Minibinder design against an oxidoreductase

The target was an oxidoreductase, or one domain of it.

Target sequence: MPNKTGPNKTAETQTEAAEQTPVHVDHLIANGELAAENAWCVSYDEDTLPEQRPAFVPLSLWQANQDDDELAPLLTSDTELTAELAKQLGSSAAVAIDFPAFTDGRGYSIARLLRERHDYRGEVRAVGDVLVDQLDYMRRCGFNAMALRDDQHPDDALRALSFISVRYQPDVEERQALFERRLGTRD

Starting binder sequence: MSIEELLERYLERLIYYLEQLIKQYDEERESGGYSEEDLEDLADFIILIINKIIRVIELYEYHKNNQ

In silico complex, binder last:
């Protein structure tokens, strides 16, 4: 039976329980493989540090608590990656970038700038609305860890298709030429 | 469920995703909410989804010919 009453246990006192509770995702793709476990949780609460460790926390909380080396910054997709911020991020072993929707393209740009312009060598992790179909492009942009959205189970038939797909990726020009030939035949 | 049916359902989801990505691209280009670099990254992702659709079609044809 569908259970879409949303906040079914929490009192309806405007408490954003999901935002106050750290999120842990079971399915982590790391270095091109399904990881055995994911130790990190993600907290979106901008006011309160989670008790759990290790944890990704909003940028402002990370900046205020850099003595805790089990905390790492969580960037929103609208984060402006200035040279000053990138320099500060260099002291963290990991950075998470939130995708508020799978259609949001801004997180790709942040990862690419971190890697290409600022030479960031730590972990760059995608969190939030992350579908299996984004993983190939995310790797190209510099992500090396992807926490899949809960409904993206890799043990279904769709996961089997992901294992079969794309063992070889031609460059963009070769792919575009192939695409143009296929579309040109639909007349 | 057969592999052909799974591939058909996956194709339907990929087409839906493609439609949503193209819609987002058009909306952000018109609104100016995305930079030129953000739009270029989204366009590259759209192309990657199109290529995946092509691959799924190829796998469907392969399974059909081998069964």
């Amino acid at each position: 039976m569908p259970n879409k009453t949303g906040p079914n246990k929490t009192a309806e006192t405007q408490t954003e329980a999901a935002e106050q509770t750290p999120v842990h995702v079971d399915h982590l793709i790391a270095n091109g493989e399904l990881a055995a476990e994911n130790a990190w949780c993600v907290s979106y609460d901008e006011d309160t540090l989670p008790e759990q460790r290790p944890a990704f926390v909003p940028l402002s909380l990370w900046q205020a608590n850099q003595d805790d080396d089990e905390l790492a910054p969580l960037l929103t997709s609208d984060t402006e990656l200035t040279a000053e911020l990138a320099k500060q991020l260099g002291s963290s072993a990991a950075v998470a970038i939130d995708f508020p929707a799978f259609t949001d393209g801004r997180g790709y740009s942040i990862a690419r700038l971190l890697r290409e312009r600022h030479d960031y060598r730590g972990e760059v992790r995608a969190v939030g609305d992350v579908l299996v179909d984004q993983l190939d492009y995310m790797r190209r942009c510099g992500f090396n860890a992807m926490a899949l959205r809960d409904d993206q189970h890799p043990d279904d038939a769709l996961r089997a298709l992901s294992f079969i797909s794309v063992r070889y990726q031609p460059d963009v020009e070769e792919r575009q030429a192939l695409f143009e030939r296929r579309l040109g035949t639909r007349d | 469920m057969s592999i052909e049916e799974l591939l058909e359902r996956y194709l339907e989801r990929l087409i839906y995703y493609l439609e949503q990505l193209i819609k987002q691209y058009d909306e952000e280009r018109e609104s100016g909410g995305y930079s030129e670099e953000d739009l270029e990254d989204l366009a590259d992702f759209i192309i990657l989804i199109i290529n995946k659709i092509i691959r799924v079609i190829e796998l469907y044809e392969y399974h059909k010919n081998n069964q």

All structures and binding effects described here were predicted by computation, not measured.

1. Gln20Phe+Leu42Phe+Arg55Lys was made in the starting binder, the first baseline. Gln20 in helix 1 lay against target Phe102; in helix 2, Leu42 grazed target Thr103 and Arg55 sat near the like-charged target Arg175. The combination greatly weakened predicted affinity and was dropped. No reliable bound structure emerged, so no single mutation could be blamed.

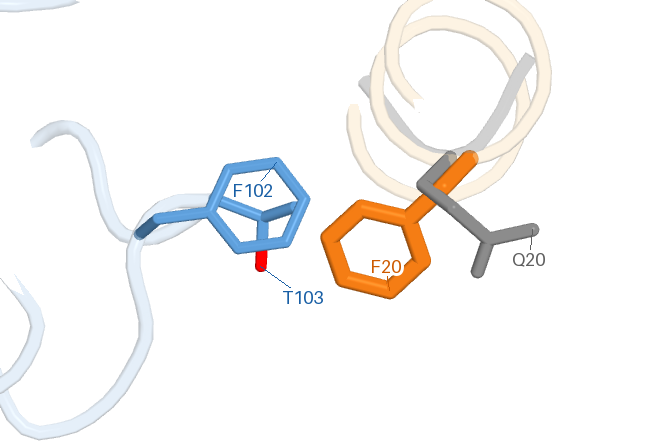
Gln20Phe on the earlier pose near target Phe102 and Thr103, with the old side chain gray, the new one orange and target residues blue. Throughout, dashed lines are the polar contacts of just the one model drawn; the text follows the consensus of the predictions, so the two can differ.

2. Tyr34Arg replaced a binder loop residue that hydrogen-bonded to the backbone of target Gly105 and rested on target Arg106. The variant's predicted affinity sank below the baseline, and it was discarded. Its placement was uncertain, but swapping a ring for a positive charge beside an arginine was a plausible cause.

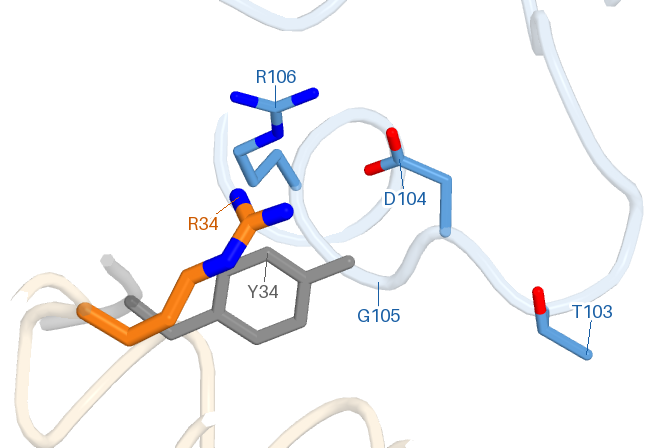
Tyr34Arg on the earlier pose beside target Thr103, Asp104, Gly105 and Arg106.

3. Leu6Arg changed a helix 1 residue with no consistent target contact. Following this mutation, the target was predicted to be bound less well, so Leu6 stayed. The model found no dependable pose, and the contacts did not explain the loss.

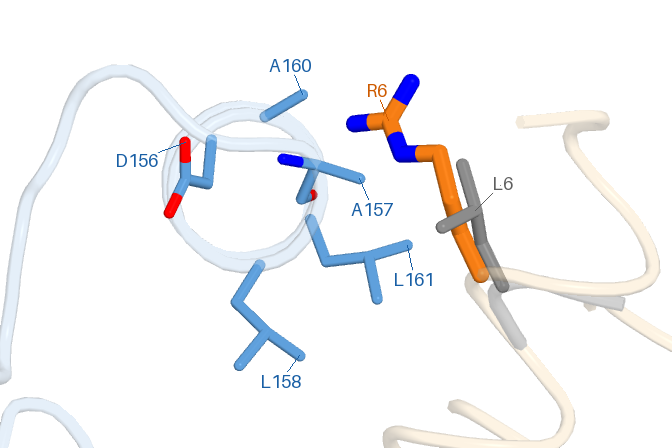
Leu6Arg on the earlier pose near target Asp156, Ala157, Ala160 and Leu161.

4. Tyr34Trp+Leu42Tyr+Leu48Asn altered the loop tyrosine on target Gly105 and Arg106, the leucine grazing target Thr103, and a helix 2 leucine against target Asp136 and Tyr137. The set improved predicted affinity and became the baseline. In a shifted pose, Trp34 covered target Asp104, Gly105 and Arg106, while Tyr42 lay on target Thr103 and Gly105 and hydrogen-bonded to the Thr103 backbone. Asn48 hydrogen-bonded to target Asp136 and still touched target Tyr137. Broader ring contact and a polar partner for the aspartate may both have helped, though neither was tested alone.

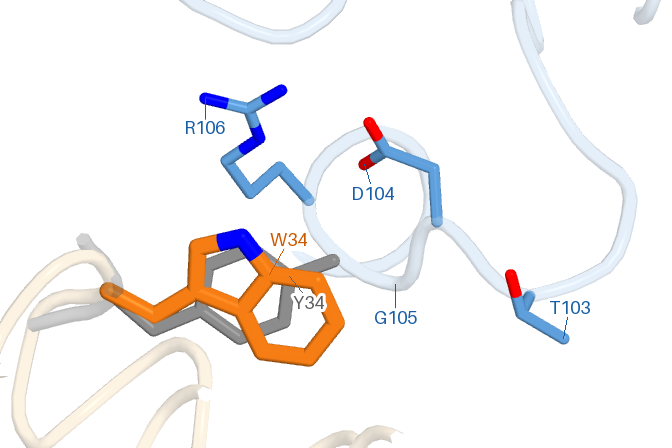
Tyr34Trp beside target Asp104, Gly105 and Arg106, with the old binder laid onto the new pose.

5. Arg13Asn+Tyr42Glu+Arg55Leu+Glu58Arg touched both helices. Arg13 formed a salt bridge with target Asp133 and a hydrogen bond with target Gln152, and Tyr42 held target Thr103 and Gly105. Arg55 brushed target Arg167, while Glu58 had no lasting partner. Predicted affinity fell far below the baseline, and the variant was dropped. It could not be placed reliably; losing the salt bridge and the tyrosine ring together may have contributed.

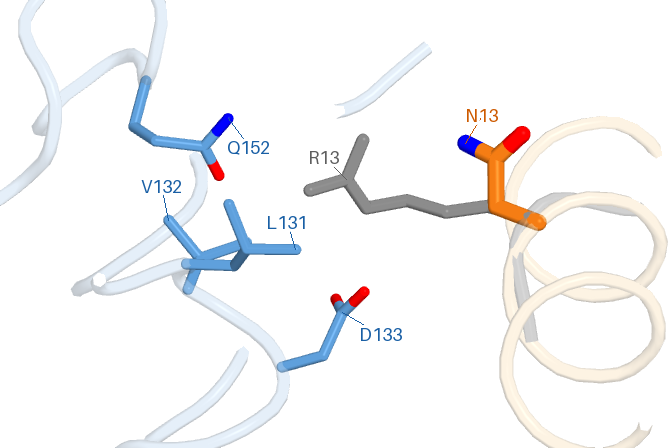
Arg13Asn on the earlier pose near target Asp133 and Gln152.

6. Arg55Phe replaced only the arginine that brushed target Arg167. Following this mutation, modelled binding was weaker, and Arg55 was retained. Phe55 reached target Ile164 and Phe179, but the pose moved and binder Leu59 lost target Phe179. The ring may have displaced existing packing rather than added to it.

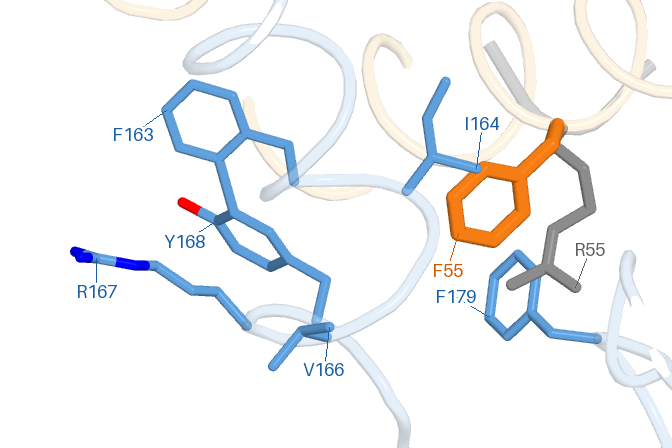
Arg55Phe near target Ile164, Arg167 and Phe179.

7. Arg13Tyr+Asn48Glu+Leu59Ile+His63Asn changed the partners of target Asp133 and Gln152 (Arg13), Asp136 and Tyr137 (Asn48), and Phe179 (Leu59 and, marginally, His63). The set left predicted affinity about as it was and was not kept. Tyr13 lay against target Phe102 and Leu131 and hydrogen-bonded to target Asp133. Glu48 gained a salt bridge with target Arg140 but sat near the negative target Asp136, while Ile59 and Asn63 made no consistent contact. Gains and losses possibly cancelled.

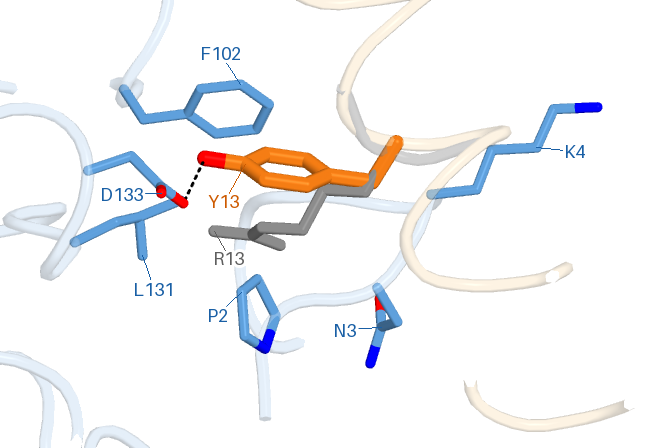
Arg13Tyr near target Phe102, Leu131 and Asp133, with the old binder laid onto the new pose.

8. Tyr10Met replaced a helix 1 ring that only lightly touched target Asp133 and Ala160. The variant's predicted affinity dropped far below the baseline, so Tyr10 stayed. No trustworthy complex was obtained, and such light contacts did not account for so large a loss.

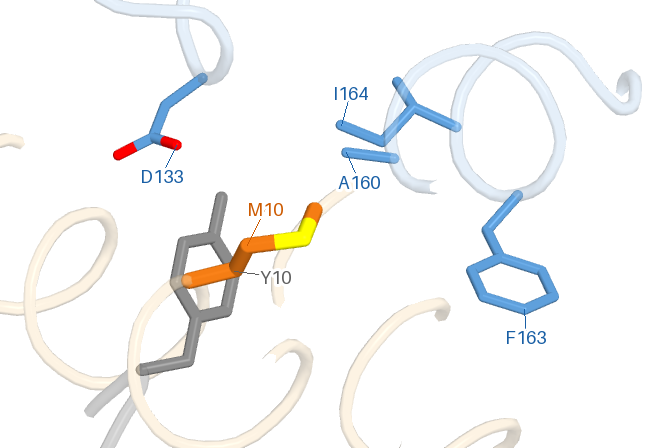
Tyr10Met near target Asp133, Ala160, Phe163 and Ile164.

9. Trp34Glu changed the loop residue covering target Asp104, Gly105 and Arg106. Following this mutation, the target was predicted to be bound far less well, and the variant was discarded. The pose was unresolved. Glutamate could in principle pair with target Arg106, but apparently could not replace a broad ring.

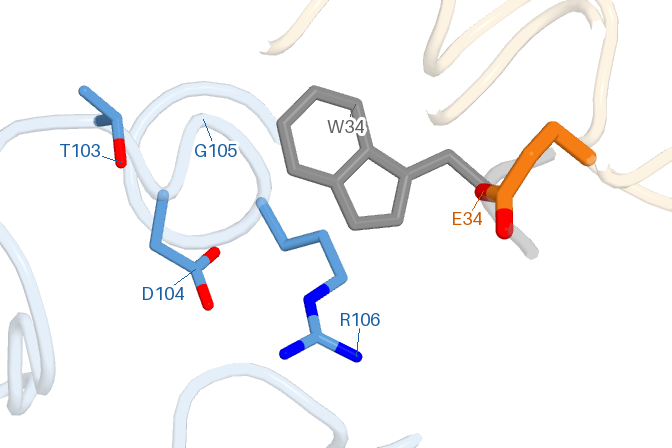
Trp34Glu on the earlier pose beside target Asp104, Gly105 and Arg106.

10. Trp34Gln put a neutral amide in place of the same ring over target Asp104 to Arg106. It greatly weakened predicted affinity and was dropped. The binder again lacked a dependable placement. With positive, negative and neutral replacements all faring poorly, loss of the ring seemed a better explanation than charge.

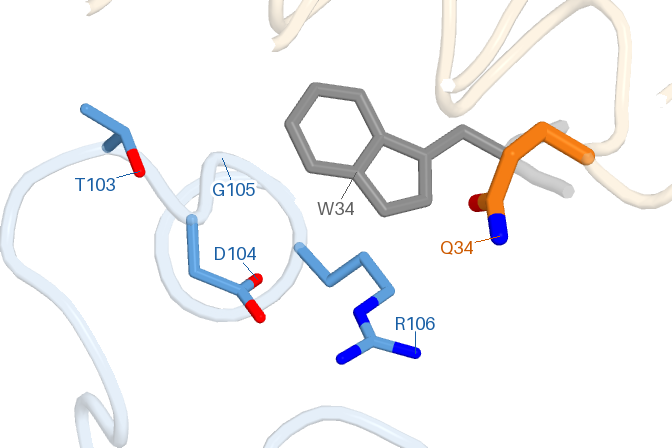
Trp34Gln beside target Asp104, Gly105 and Arg106.

11. Gln24Glu altered a helix 1 residue that touched and hydrogen-bonded to target Thr103. The variant's predicted affinity slipped below the baseline, and Gln24 remained. Glu24 kept the contact in a shifted pose but lost the hydrogen bond, possibly because a carboxylate cannot donate one as an amide can.

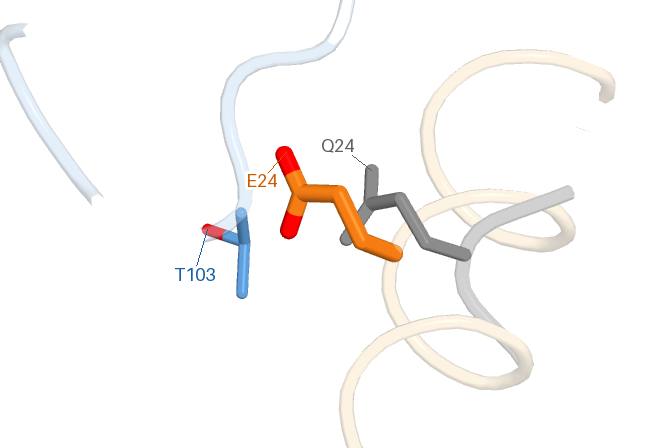
Gln24Glu beside target Thr103.

12. Asp41Thr replaced a helix 2 residue with a hydrogen bond to target Ser109, a salt bridge to target Arg112 and a backbone hydrogen bond to target Tyr137. Following this mutation, the target was predicted to be bound far better, and the variant became the baseline. The pose shifted, and Thr41 nestled against target Tyr108 and Tyr137, hydrogen-bonded to target Arg112 and kept the backbone bond. Threonine probably suited this partly aromatic site because it offers a methyl group alongside its hydroxyl and costs less to bury than a charge.

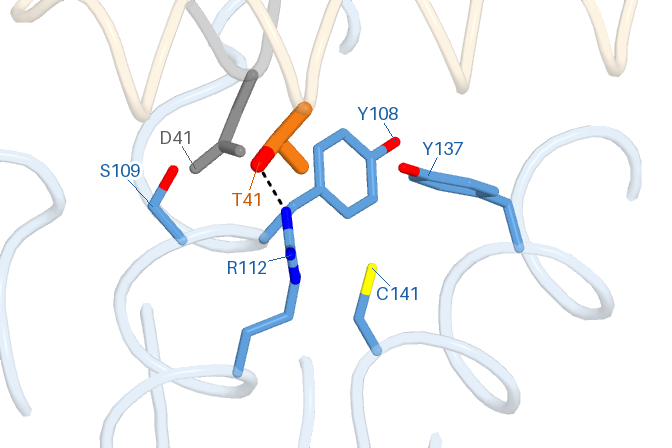
Asp41Thr among target Tyr108, Ser109, Arg112 and Tyr137.

13. Leu14Ile+Leu21Glu+Lys52Met+Arg55Gln spanned both helices. Leu14 grazed target Asp133, Leu21 rested on target Thr103, and Arg55 had no regular partner. Lys52 bonded to the backbone of target Asp133 and formed a salt bridge with target Asp136. The set greatly weakened predicted affinity and was discarded. No reliable pose was found; charging position 21 and removing the hydrogen-bond donor at 52 were both possible causes.

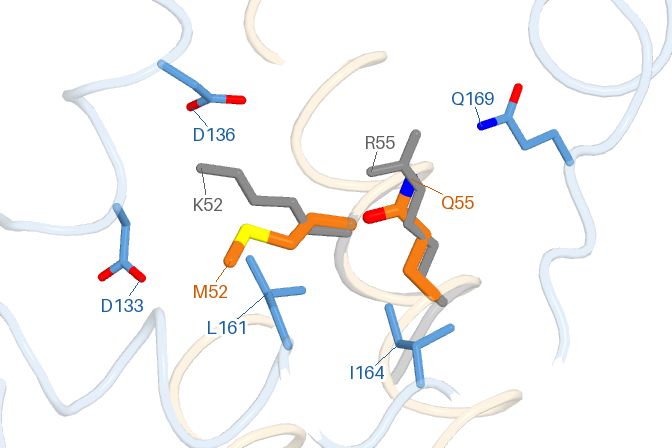
Lys52Met+Arg55Gln on the earlier pose near target Asp133, Asp136 and Ile164.

14. Asp38Gln changed a helix 2 residue that leaned on target Arg106 and hydrogen-bonded to target Ser109. The variant's predicted affinity rose above the baseline, which it replaced. Gln38 kept the Arg106 contact, and in the adjusted pose binder Glu37 took over the bond to target Ser109. Other contacts were lost, including binder Arg13 with target Gln152, so the reason for the gain was unclear.

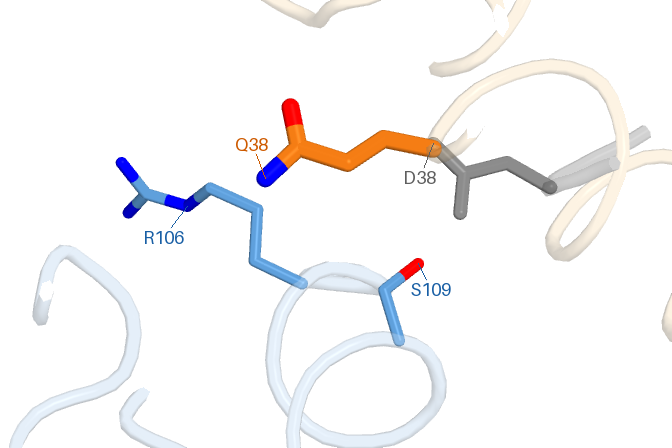
Asp38Gln beside target Arg106 and Ser109.

15. Glu37Tyr replaced the helix 2 residue now bonded to target Ser109. Following this mutation, modelled binding was about as strong as before, and the baseline stood. Tyr37 spread over target Ser109, Arg112 and Leu113, and binder Thr41 bonded to target Ser109, but binder Lys52 lost its salt bridge to target Asp136. These changes may have balanced out.

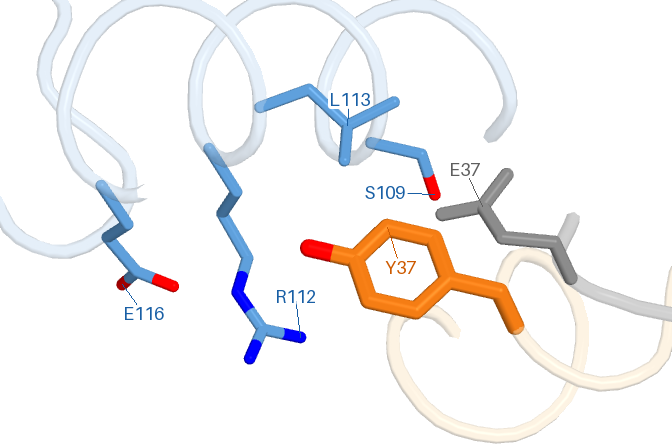
Glu37Tyr near target Ser109, Arg112 and Leu113.

16. Trp34Asn shortened the loop residue, which now lay on target Asp104 and Arg106. It greatly weakened predicted affinity, and Trp34 stayed. The complex could not be modelled with confidence, which again suggested that this position needed an aromatic ring.

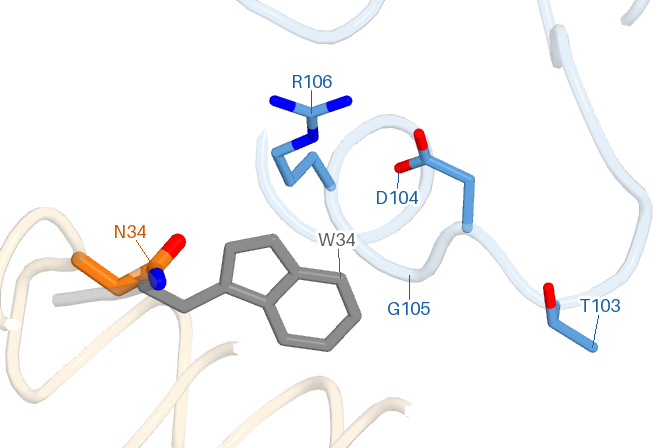
Trp34Asn beside target Asp104, Gly105 and Arg106.

17. Tyr17Thr+Gln20Lys+Glu37Phe+Lys52Gln changed both helices. Tyr17 lay on target Phe102, Leu131 and Asp133, Gln20 on target Phe102, and Glu37 bonded to target Ser109. Lys52 held target Asp136 and the backbone of target Asp133. Predicted affinity climbed above the baseline, and the variant was carried forward. In a shifted pose, Thr17 hydrogen-bonded to target Asp133, Lys20 stayed on target Phe102, Phe37 covered target Ser109, Arg112 and Leu113, and Gln52 kept only the backbone bond. Added hydrogen bonding and packing may have helped, but no mutation was isolated, and a similar ring at 37 had been neutral alone.

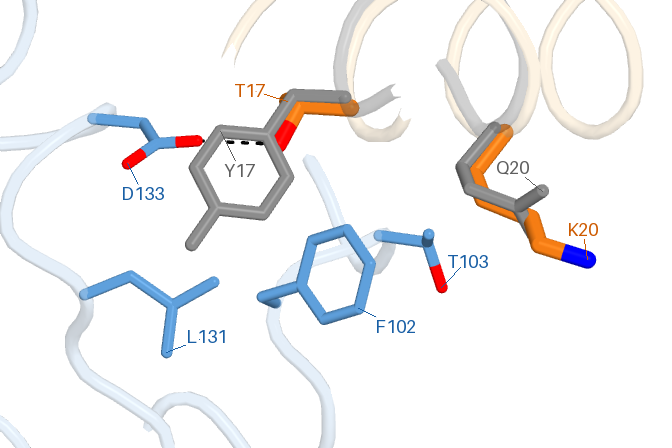
Tyr17Thr+Gln20Lys near target Phe102, Thr103, Leu131 and Asp133.

18. Phe45Tyr added a hydroxyl to the helix 2 ring set against target Tyr108, Gln134 and Tyr137. Following this mutation, the target was predicted to be bound about equally well, so Phe45 remained. Tyr45 kept that packing and hydrogen-bonded to target Tyr108, Gln134 and the Phe102 backbone. The new bonds perhaps only repaid the cost of removing the hydroxyl from water.

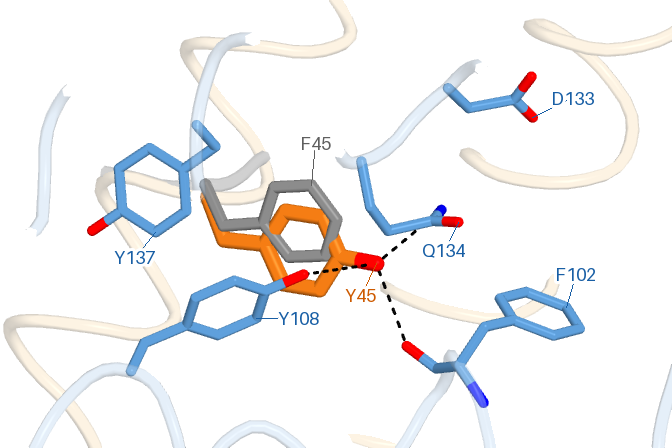
Phe45Tyr among target Phe102, Tyr108, Gln134 and Tyr137.

Variant 17 was the best design overall, with a confidently modelled interface and predicted binding far better than the start. It carried Tyr17Thr+Gln20Lys+Tyr34Trp+Glu37Phe+Asp38Gln+Asp41Thr+Leu42Tyr+Leu48Asn+Lys52Gln.

Final binder sequence: MSIEELLERYLERLIYTLEKLIKQYDEERESGGWSEFQLETYADFIINIINQIIRVIELYEYHKNNQ

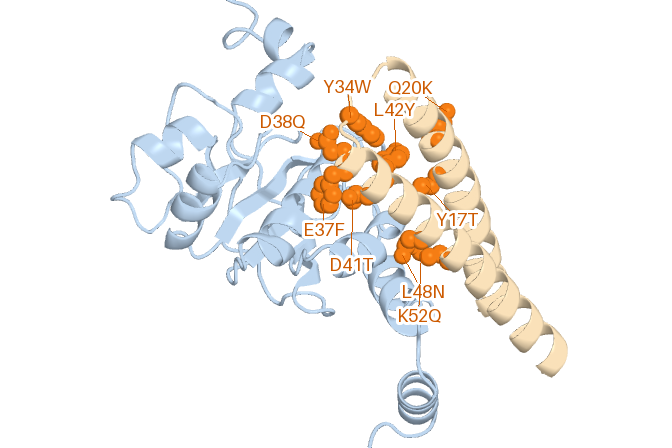
The final complex, with the target pale blue, the binder pale orange and side chains that differ from the start as orange spheres.

The predictions favored an aromatic ring at binder position 34 against target Arg106, threonine at 41 between target Tyr108, Arg112 and Tyr137, and glutamine over aspartate at 38. They also favored keeping Tyr10 near target Ala160 and Gln24 on target Thr103. At 45, either phenylalanine or tyrosine suited the patch formed by target Tyr108, Gln134 and Tyr137.

With support only from combined mutations, they favored rings at binder positions 37 and 42, over target Leu113 and Thr103 respectively, and hydrogen-bond donors facing the target's Asp133 and Asp136, supplied by binder Arg13, Thr17, Asn48 and Gln52. They disfavored non-aromatic polar residues at 34, methionine at 10, glutamate at 24, arginine at 6 and phenylalanine at 55. Extra contacts alone did not reliably improve predicted binding.